The target is a PhnB-like domain-containing protein from Actinomycetes. Its binding site combines strand residues, notably an arginine and a tryptophan, with adjoining loops and a helical region offering leucine and methionine side chains.

Target sequence: MSAGHVTVTPFLWFDANAEEAIERYLSVFDDAELLSEQRHPDGSLFIGEISVQGQRLTLMNGGPRVCLTDAFSLAVGVETQQEVDTISDGLIAGGGRQGRCGWLVDAFGLSWQVVPTALHRLLGDPDREAAGRAQAAMMAMDRLSIRDLEEAFAARTN

Starting minibinder sequence: EEEEEEEEEEEEKTQRIAELMGSTIVRNYKDAQDLFDEVMKLAEGIDVHPAFWNALYLIMQAVQ

This is the structural model for those sequences.
């Protein structure tokens, strides 16, 4: 195999609010960090590069010619309900919206899917009727609730 | 008036898709393929929200 290193980095276009997006992502994700930035002479951000959970992202203020759409999204796997809620609330704050089945659009137009790892376990369980109950619960949710998914799986109802 | 009928038809189809995906027991990959095919038929000609396609992907991935 080649000794060379090939990298792939999402390059995200924003009208003018990429710096605010960067600040938001750095605050929402505990291990996110700013890797580099380039600014216009007036101090406004042109391009920034961040790492989120080891994933590099490039964000550019490129004007209104194009915009982010829901054709592209980032999937976030999390372990706890606190992580689901904190990340989702932080991304939505200031103009985003919660969608169905863990989907959301953040305040800057980027789509995300916040999915607890428990969901994959429950849907993949050998007990297909229990998995089907978790599946039905998922289809009825906007933000995913680990507790509600587990209760549906276990045939418990409140 | 014609746009209103078209919007109502799309919402009805979207609701049918959600109900189908929530009520179908998926036991194996064949069931997942059948569900996918049925969802694709219902989605023909309408703009289904990407969240449903992602949910379908999660269901299919679970029985891979």
């Amino acid at each position: 195999m080649s000794a060379g290193h090939v990298t792939v980095t999402p390059f995200l276009w924003f009208d003018a609010n990429a710096e605010e997006a960067i600040e938001r992502y750095l605050s929402v994700f505990d291990d996110a960090e700013l890797l580099s930035e380039q600014r216009h002479p007036d101090g406004s951000l042109f391009i920034g590069e961040i790492s989120v959970q080891g994933q590099r992202l490039t964000l550019m203020n490129g004007g209104p010619r194009v915009c982010l759409t829901d054709a592209f999204s980032l999937a976030v796997g999390v372990e706890t309900q606190q992580e689901v809620d904190t990340i989702s609330d932080g991304l939505i704050a200031g103009g985003g919206r919660q969608g169905r089945c863990g989907w959301l659009v953040d305040a800057f137009g980027l789509s995300w899917q916040v999915v607890p790892t428990a969901l994959h376990r429950l849907l993949g369980d050998p007990d297909r009727e229990a998995a089907g109950r978790a599946q039905a619960a998922m289809m009825a949710m906007d933000r995913l609730s680990i507790r509600d998914l587990e209760e549906a799986f276990a045939a418990r109802t409140n | 008036e014609e746009e209103e009928e078209e919007e109502e038809e799309e919402e009805e189809k979207t609701q049918r898709i959600a109900e189908l995906m929530g009520s179908t027991i998926v036991r194996n990959y064949k069931d997942a393929q059948d569900l996918f095919d049925e969802v694709m038929k219902l989605a023909e000609g309408i703009d289904v929200h990407p969240a449903f396609w992602n949910a379908l992907y999660l269901i299919m991935q679970a029985v891979q």

All structures and outcomes described here are computed predictions, not laboratory measurements. Residues numbered up to 64 belong to the binder, and all those with higher numbers belong to the target. Initially, the binder's third helix lies against R100, W103, M139 and L123, while its first helix and the following loop make backbone hydrogen bonds to Q135 and R128. Each variant is compared with the baseline, the best design so far.

The G22S, F52Y and N54S variant is predicted to be a better binder than the starting design. In the third helix, Y52 keeps the phenylalanine's packing on R100 and M139 and adds a hydrogen bond to R100, while S54 trades the asparagine's hydrogen bond to Q113 for one to W103. In the first helix, S22 rests on A136, which glycine only grazed. The new hydrogen bonds may outweigh A55's loosened contact with M139, although no replacement is isolated. All three enter the baseline.

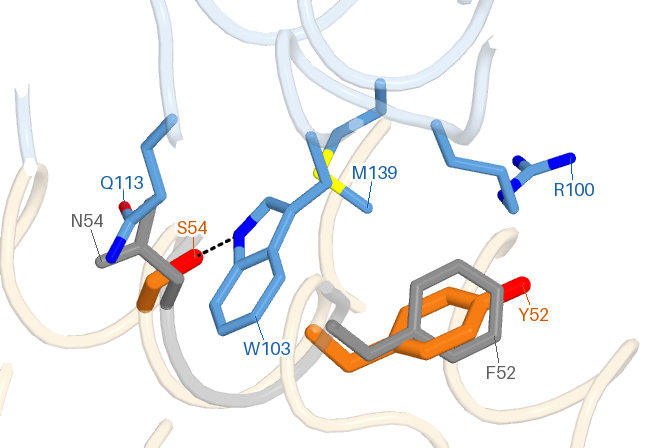
F52Y and N54S with target R100, W103, Q113 and M139; old side chains are gray, new ones orange and target residues blue. Each close-up shows one of several predicted models, with close polar atoms joined by dashes; a bond that most other predictions lack is treated as absent in the text.

Following V26E, A51Q and S54L, predicted binding is greatly reduced, and no reliable complex emerges. In the baseline, V26 bonds to R128 through its backbone, A51 lies against R100 and W103, and S54 bonds to W103. Leucine cannot make the serine's hydrogen bond, and both helical replacements may crowd the tryptophan.

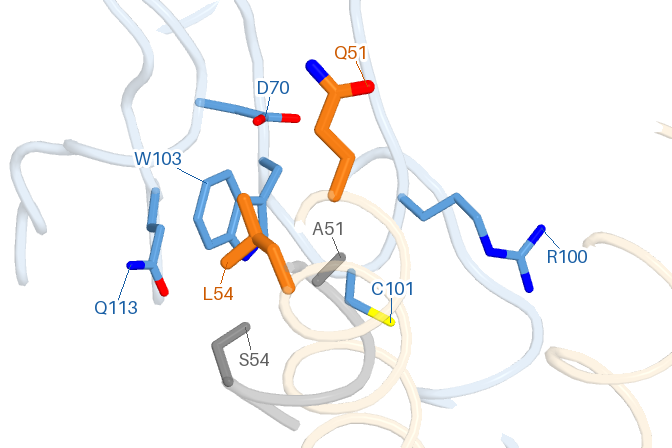
S54L and A51Q, laid onto the earlier pose, with target D70, R100, C101, W103 and Q113.

With V26Q, A51V and S54T, the binder is expected to bind far less well, again without a dependable pose. The same positions are involved, but threonine retains a hydroxyl. Valine and threonine branch close to the backbone, which is less favorable in a helix and may fit poorly beside W103.

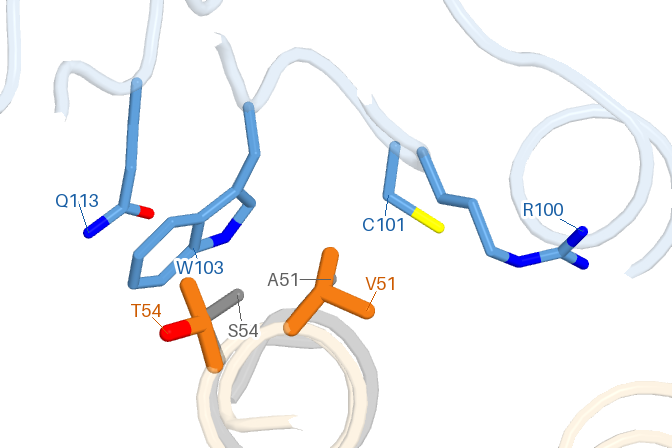
A51V and S54T, laid onto the earlier pose, with target R100, C101, W103 and Q113.

The A51T and Y52W variant will, by prediction, lose much of its affinity, and its placement is uncertain. Both residues facing R100 grow, and the tyrosine hydroxyl disappears. Crowding or the missing hydrogen bond could be responsible.

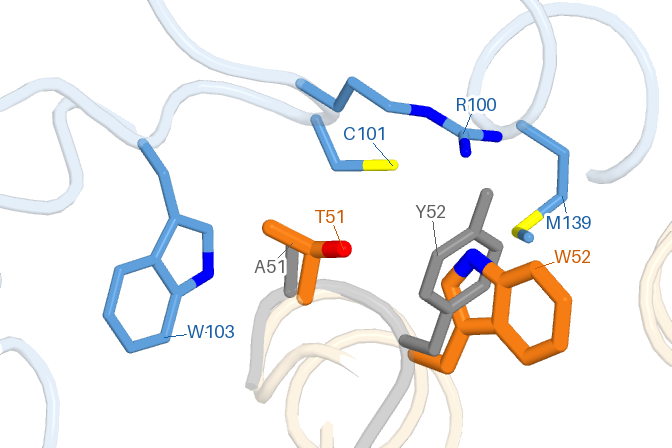
A51T and Y52W with target R100, C101, W103 and M139.

The I25V, D34K and S54T variant is modelled as a worse binder than the baseline. Loop residue 25 still lies against R128, and position 34, in the second helix, stays off the interface. T54 keeps the hydrogen bond to W103 and also touches Q113, so the site can accommodate threonine. The contacts do not explain the decline.

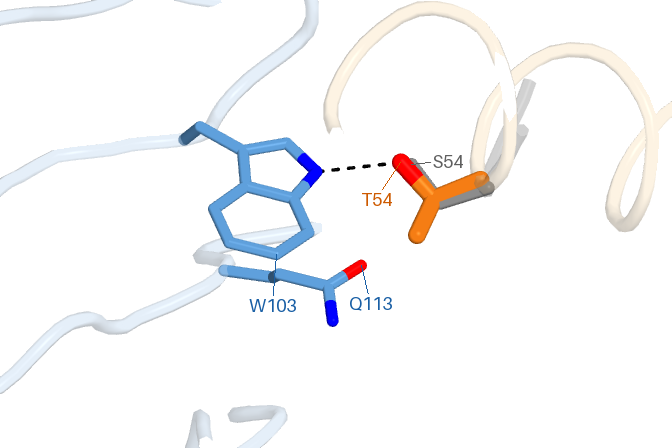
S54T with target W103 and Q113.

Following M21L and A62S, computed binding is essentially unaltered. L21 preserves the backbone hydrogen bond to Q135 and the packing on M139. S62, late in the third helix, stays against L123 and adds a hydrogen bond to R128. That gain may be offset elsewhere, as S22 leaves A136, H49 leaves W103 and I59 leaves M138. Neither replacement is retained.

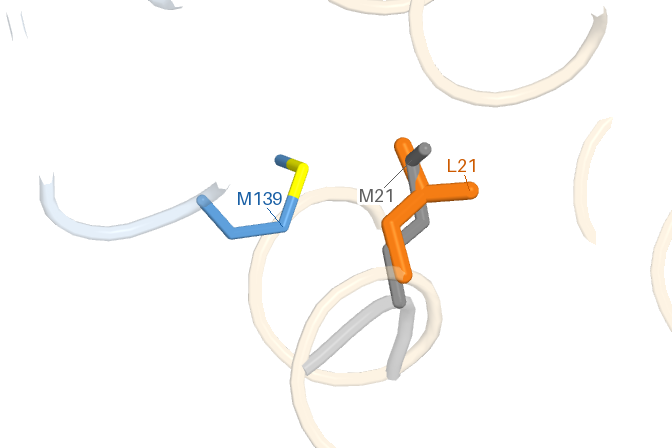
M21L with target M139.

With A51F and I59Y, the binder is predicted to bind far more weakly, and no trustworthy pose is found. Aromatic rings replace the methyl group beside R100 and W103 and the isoleucine lying on Q135 and M138. Either may be too bulky for the helix to seat.

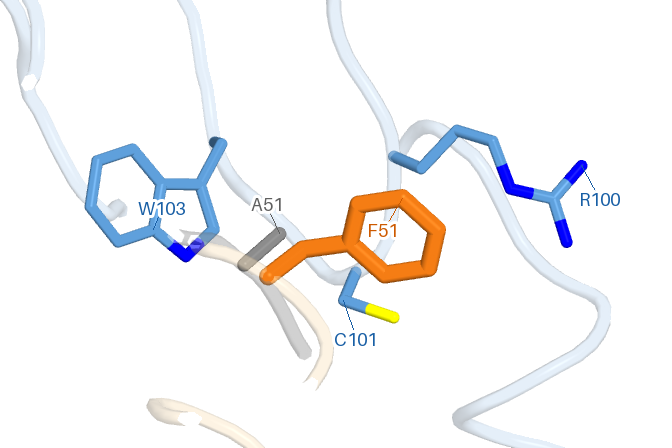
A51F with target R100, C101 and W103.

The Y29P and A55M variant is expected to gain affinity. Position 29, in the second helix, makes no lasting target contact with either residue. Whereas A55 only brushed M138 and M139, methionine packs against both and against C101. L58 also settles on H120, although Y52 no longer packs on R100. The flexible, nonpolar methionine plausibly fills space among these sulfur-containing residues, but proline may contribute indirectly. Both replacements are carried forward.

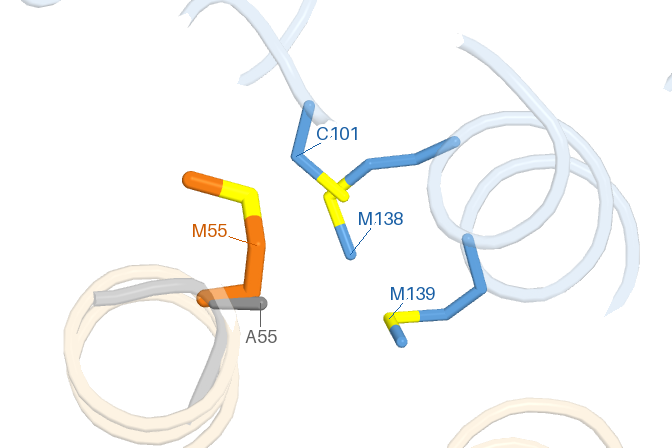
A55M with target C101, M138 and M139.

The Y52L, S54T and M55A variant is a poorer predicted binder than the baseline. L52 scarcely reaches M139, on which tyrosine packed, and A55 keeps M139 but gives up C101 and M138. T54 maintains the hydrogen bond to W103, while L58 leaves H120. Thinner packing along the third helix is the likely cause.

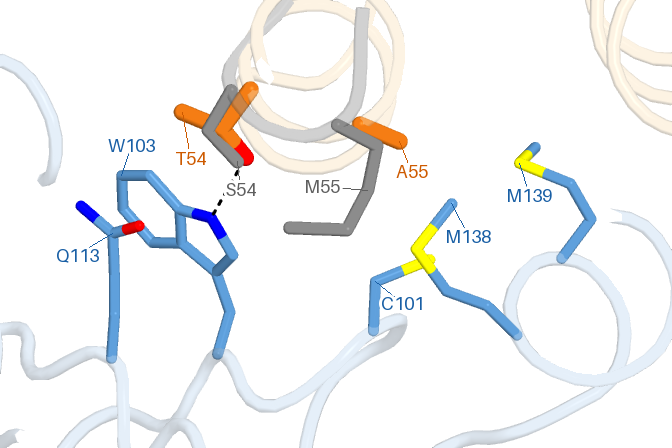
M55A and S54T with target C101, W103, Q113, M138 and M139.

Following A18V and M21L, both in the first helix, modelled binding is enhanced. A18 grazed M139, and valine grazes R100 as well. L21 reproduces the methionine's contacts with Q135 and M139. Since M21L earlier appeared in a neutral variant, valine may be the contributor, but such faint contacts explain little. Both join the baseline, in which Y52 again packs on and bonds to R100.

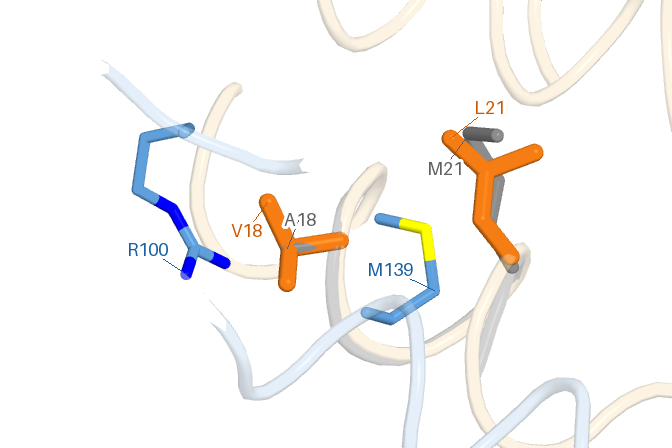
M21L and A18V with target R100 and M139.

With L58R and A62P, the binder is computed to bind less well. R58 abandons the leucine's contact with H120 to bond to Q113 and lie on V115, while P62 keeps L123 and adds G124. These new contacts may fail to compensate for a charge near nonpolar residues or a proline straining the end of the helix.

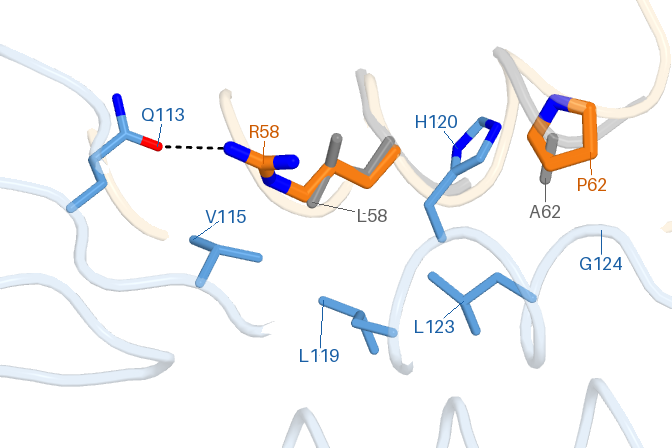
L58R and A62P with target Q113, V115, L119, H120, L123 and G124.

The L21D and L58P variant is predicted to lose a great deal of affinity, leaving no credible complex. Aspartate puts a charge where leucine met the nonpolar M139. Proline removes the leucine lying on H120 and, lacking a backbone amide hydrogen, probably disrupts the third helix.

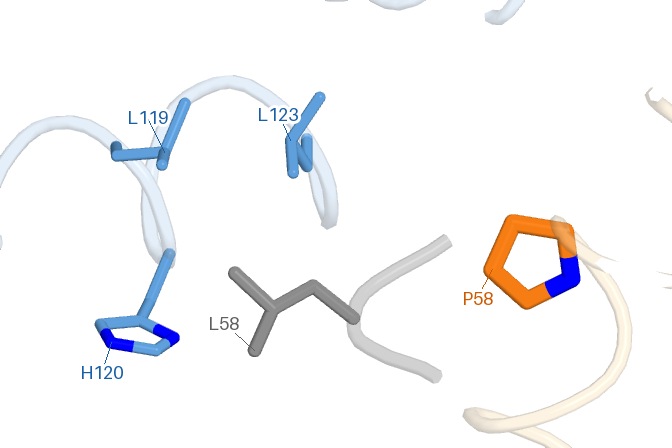
L58P, laid onto the earlier pose, with target L119, H120 and L123.

The D31E and Y52P variant is modelled as a far worse binder than the baseline. Position 31, in the second helix, remains away from the target. P52 loses the hydrogen bond to R100 and the packing on R100 and M139, and L58 leaves H120, although I25 picks up E129. Removal of the tyrosine, perhaps with distortion of the helix, is the likeliest explanation.

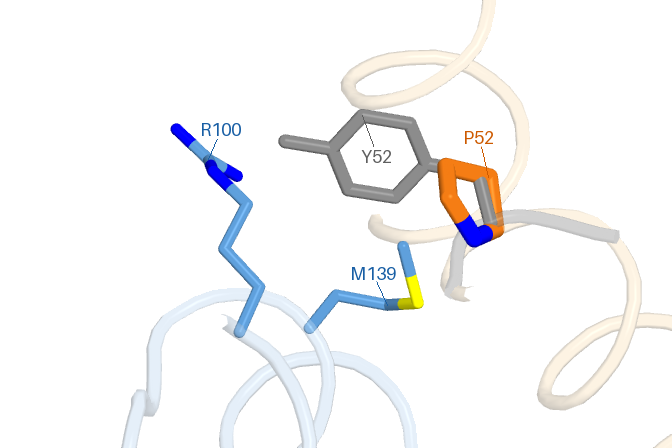
Y52P with target R100 and M139.

Following L21V and A51M, predicted binding is reduced. Each new residue keeps its predecessor's partners, Q135 and M139 for V21, and R100 and W103 for M51. Around them, S22 shifts from M139 to A136 and H49 gains D70 and W103, but Y52 loses its hydrogen bond to R100 and L58 leaves H120. A flexible side chain thus appears to fit at position 51, possibly at the cost of nudging the helix.

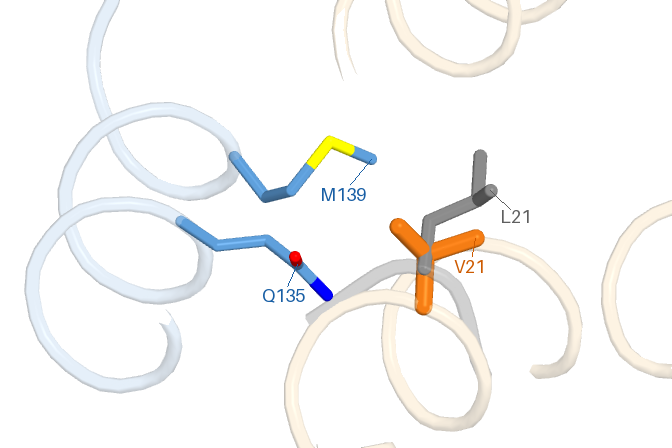
L21V with target Q135 and M139.

With Q15E and H49D, the binder is expected to bind better. Position 15, in the first helix, has no persistent target contact before or after. In the loop preceding the third helix, H49 lightly touched D70, whereas D49 lightly touches R100. Aspartate may complement the arginine's charge or stabilize the start of the helix, though the contacts establish neither. Both replacements are retained.

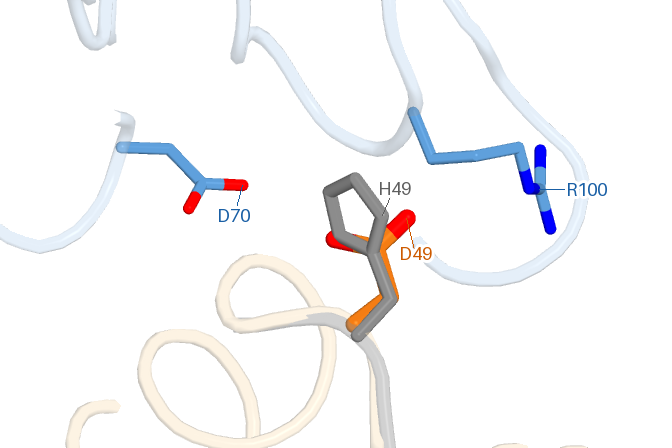
H49D with target D70 and R100.

The S22I and S54Y variant will, according to the prediction, lose much affinity, and it has no reliable pose. Both serines, one lying on M139 and the other bonding to W103, become much larger residues. Tyrosine holds its hydroxyl far from the backbone and probably cannot fit where serine does, but isoleucine may also interfere.

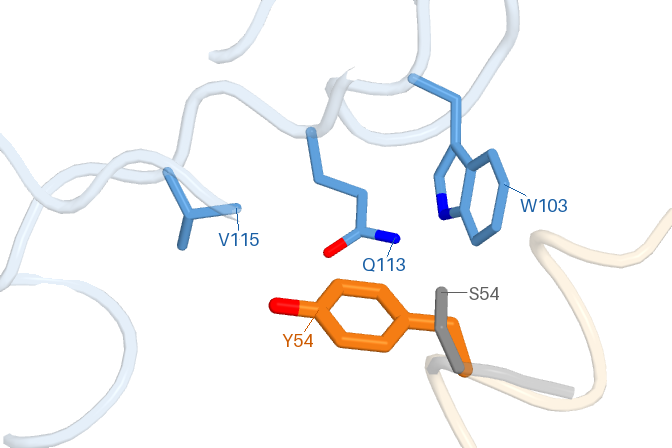
S54Y with target W103, Q113 and V115.

The N28S, A32G and W53F variant is predicted to be about as good a binder as the baseline. These positions lie in the loop, second helix and third helix respectively, and none holds a stable target contact before or after, consistent with the outcome. The baseline is unchanged.

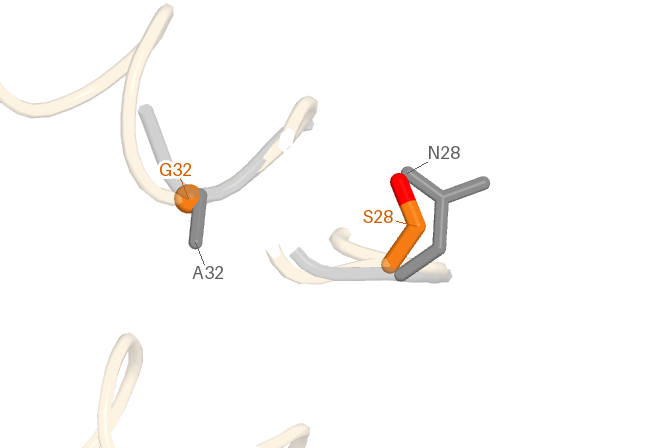
N28S and A32G, with no target residue near enough to be drawn.

The best design overall carries Q15E, A18V, M21L, G22S, Y29P, H49D, F52Y, N54S and A55M. It is predicted to bind far better than the starting design, with a confidently modelled interface.

Final sequence: EEEEEEEEEEEEKTERIVELLSSTIVRNPKDAQDLFDEVMKLAEGIDVDPAYWSMLYLIMQAVQ

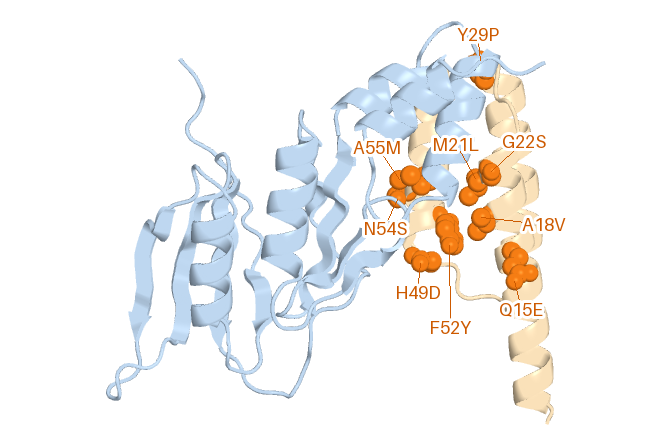
The final complex, with the target in pale blue, the binder in pale orange and side chains that differ from the start as orange spheres.

For this target, the predictions favor an intact third helix with small residues facing W103: alanine at 51 and serine at 54, whose hydroxyl bonds to the tryptophan. Larger side chains are favored beside them, with tyrosine at 52 bonding to R100 and covering M139, and methionine at 55 reaching C101, M138 and M139. Nonpolar P50, L58, I59 and A62 extend the contact from D70 and W103 to H120, M138 and L123. Alongside the helix, leucine or methionine at 21 and serine at 22 meet M139, the backbone at 21, 24 and 26 bonds to Q135 and R128, and R27 forms a salt bridge with E129. Although the replacements were always made in combination, the predictions argue against enlarging positions 51 or 54, replacing Y52, shortening M55, placing charges at 21 or 58, and introducing proline at 52, 58 or 62.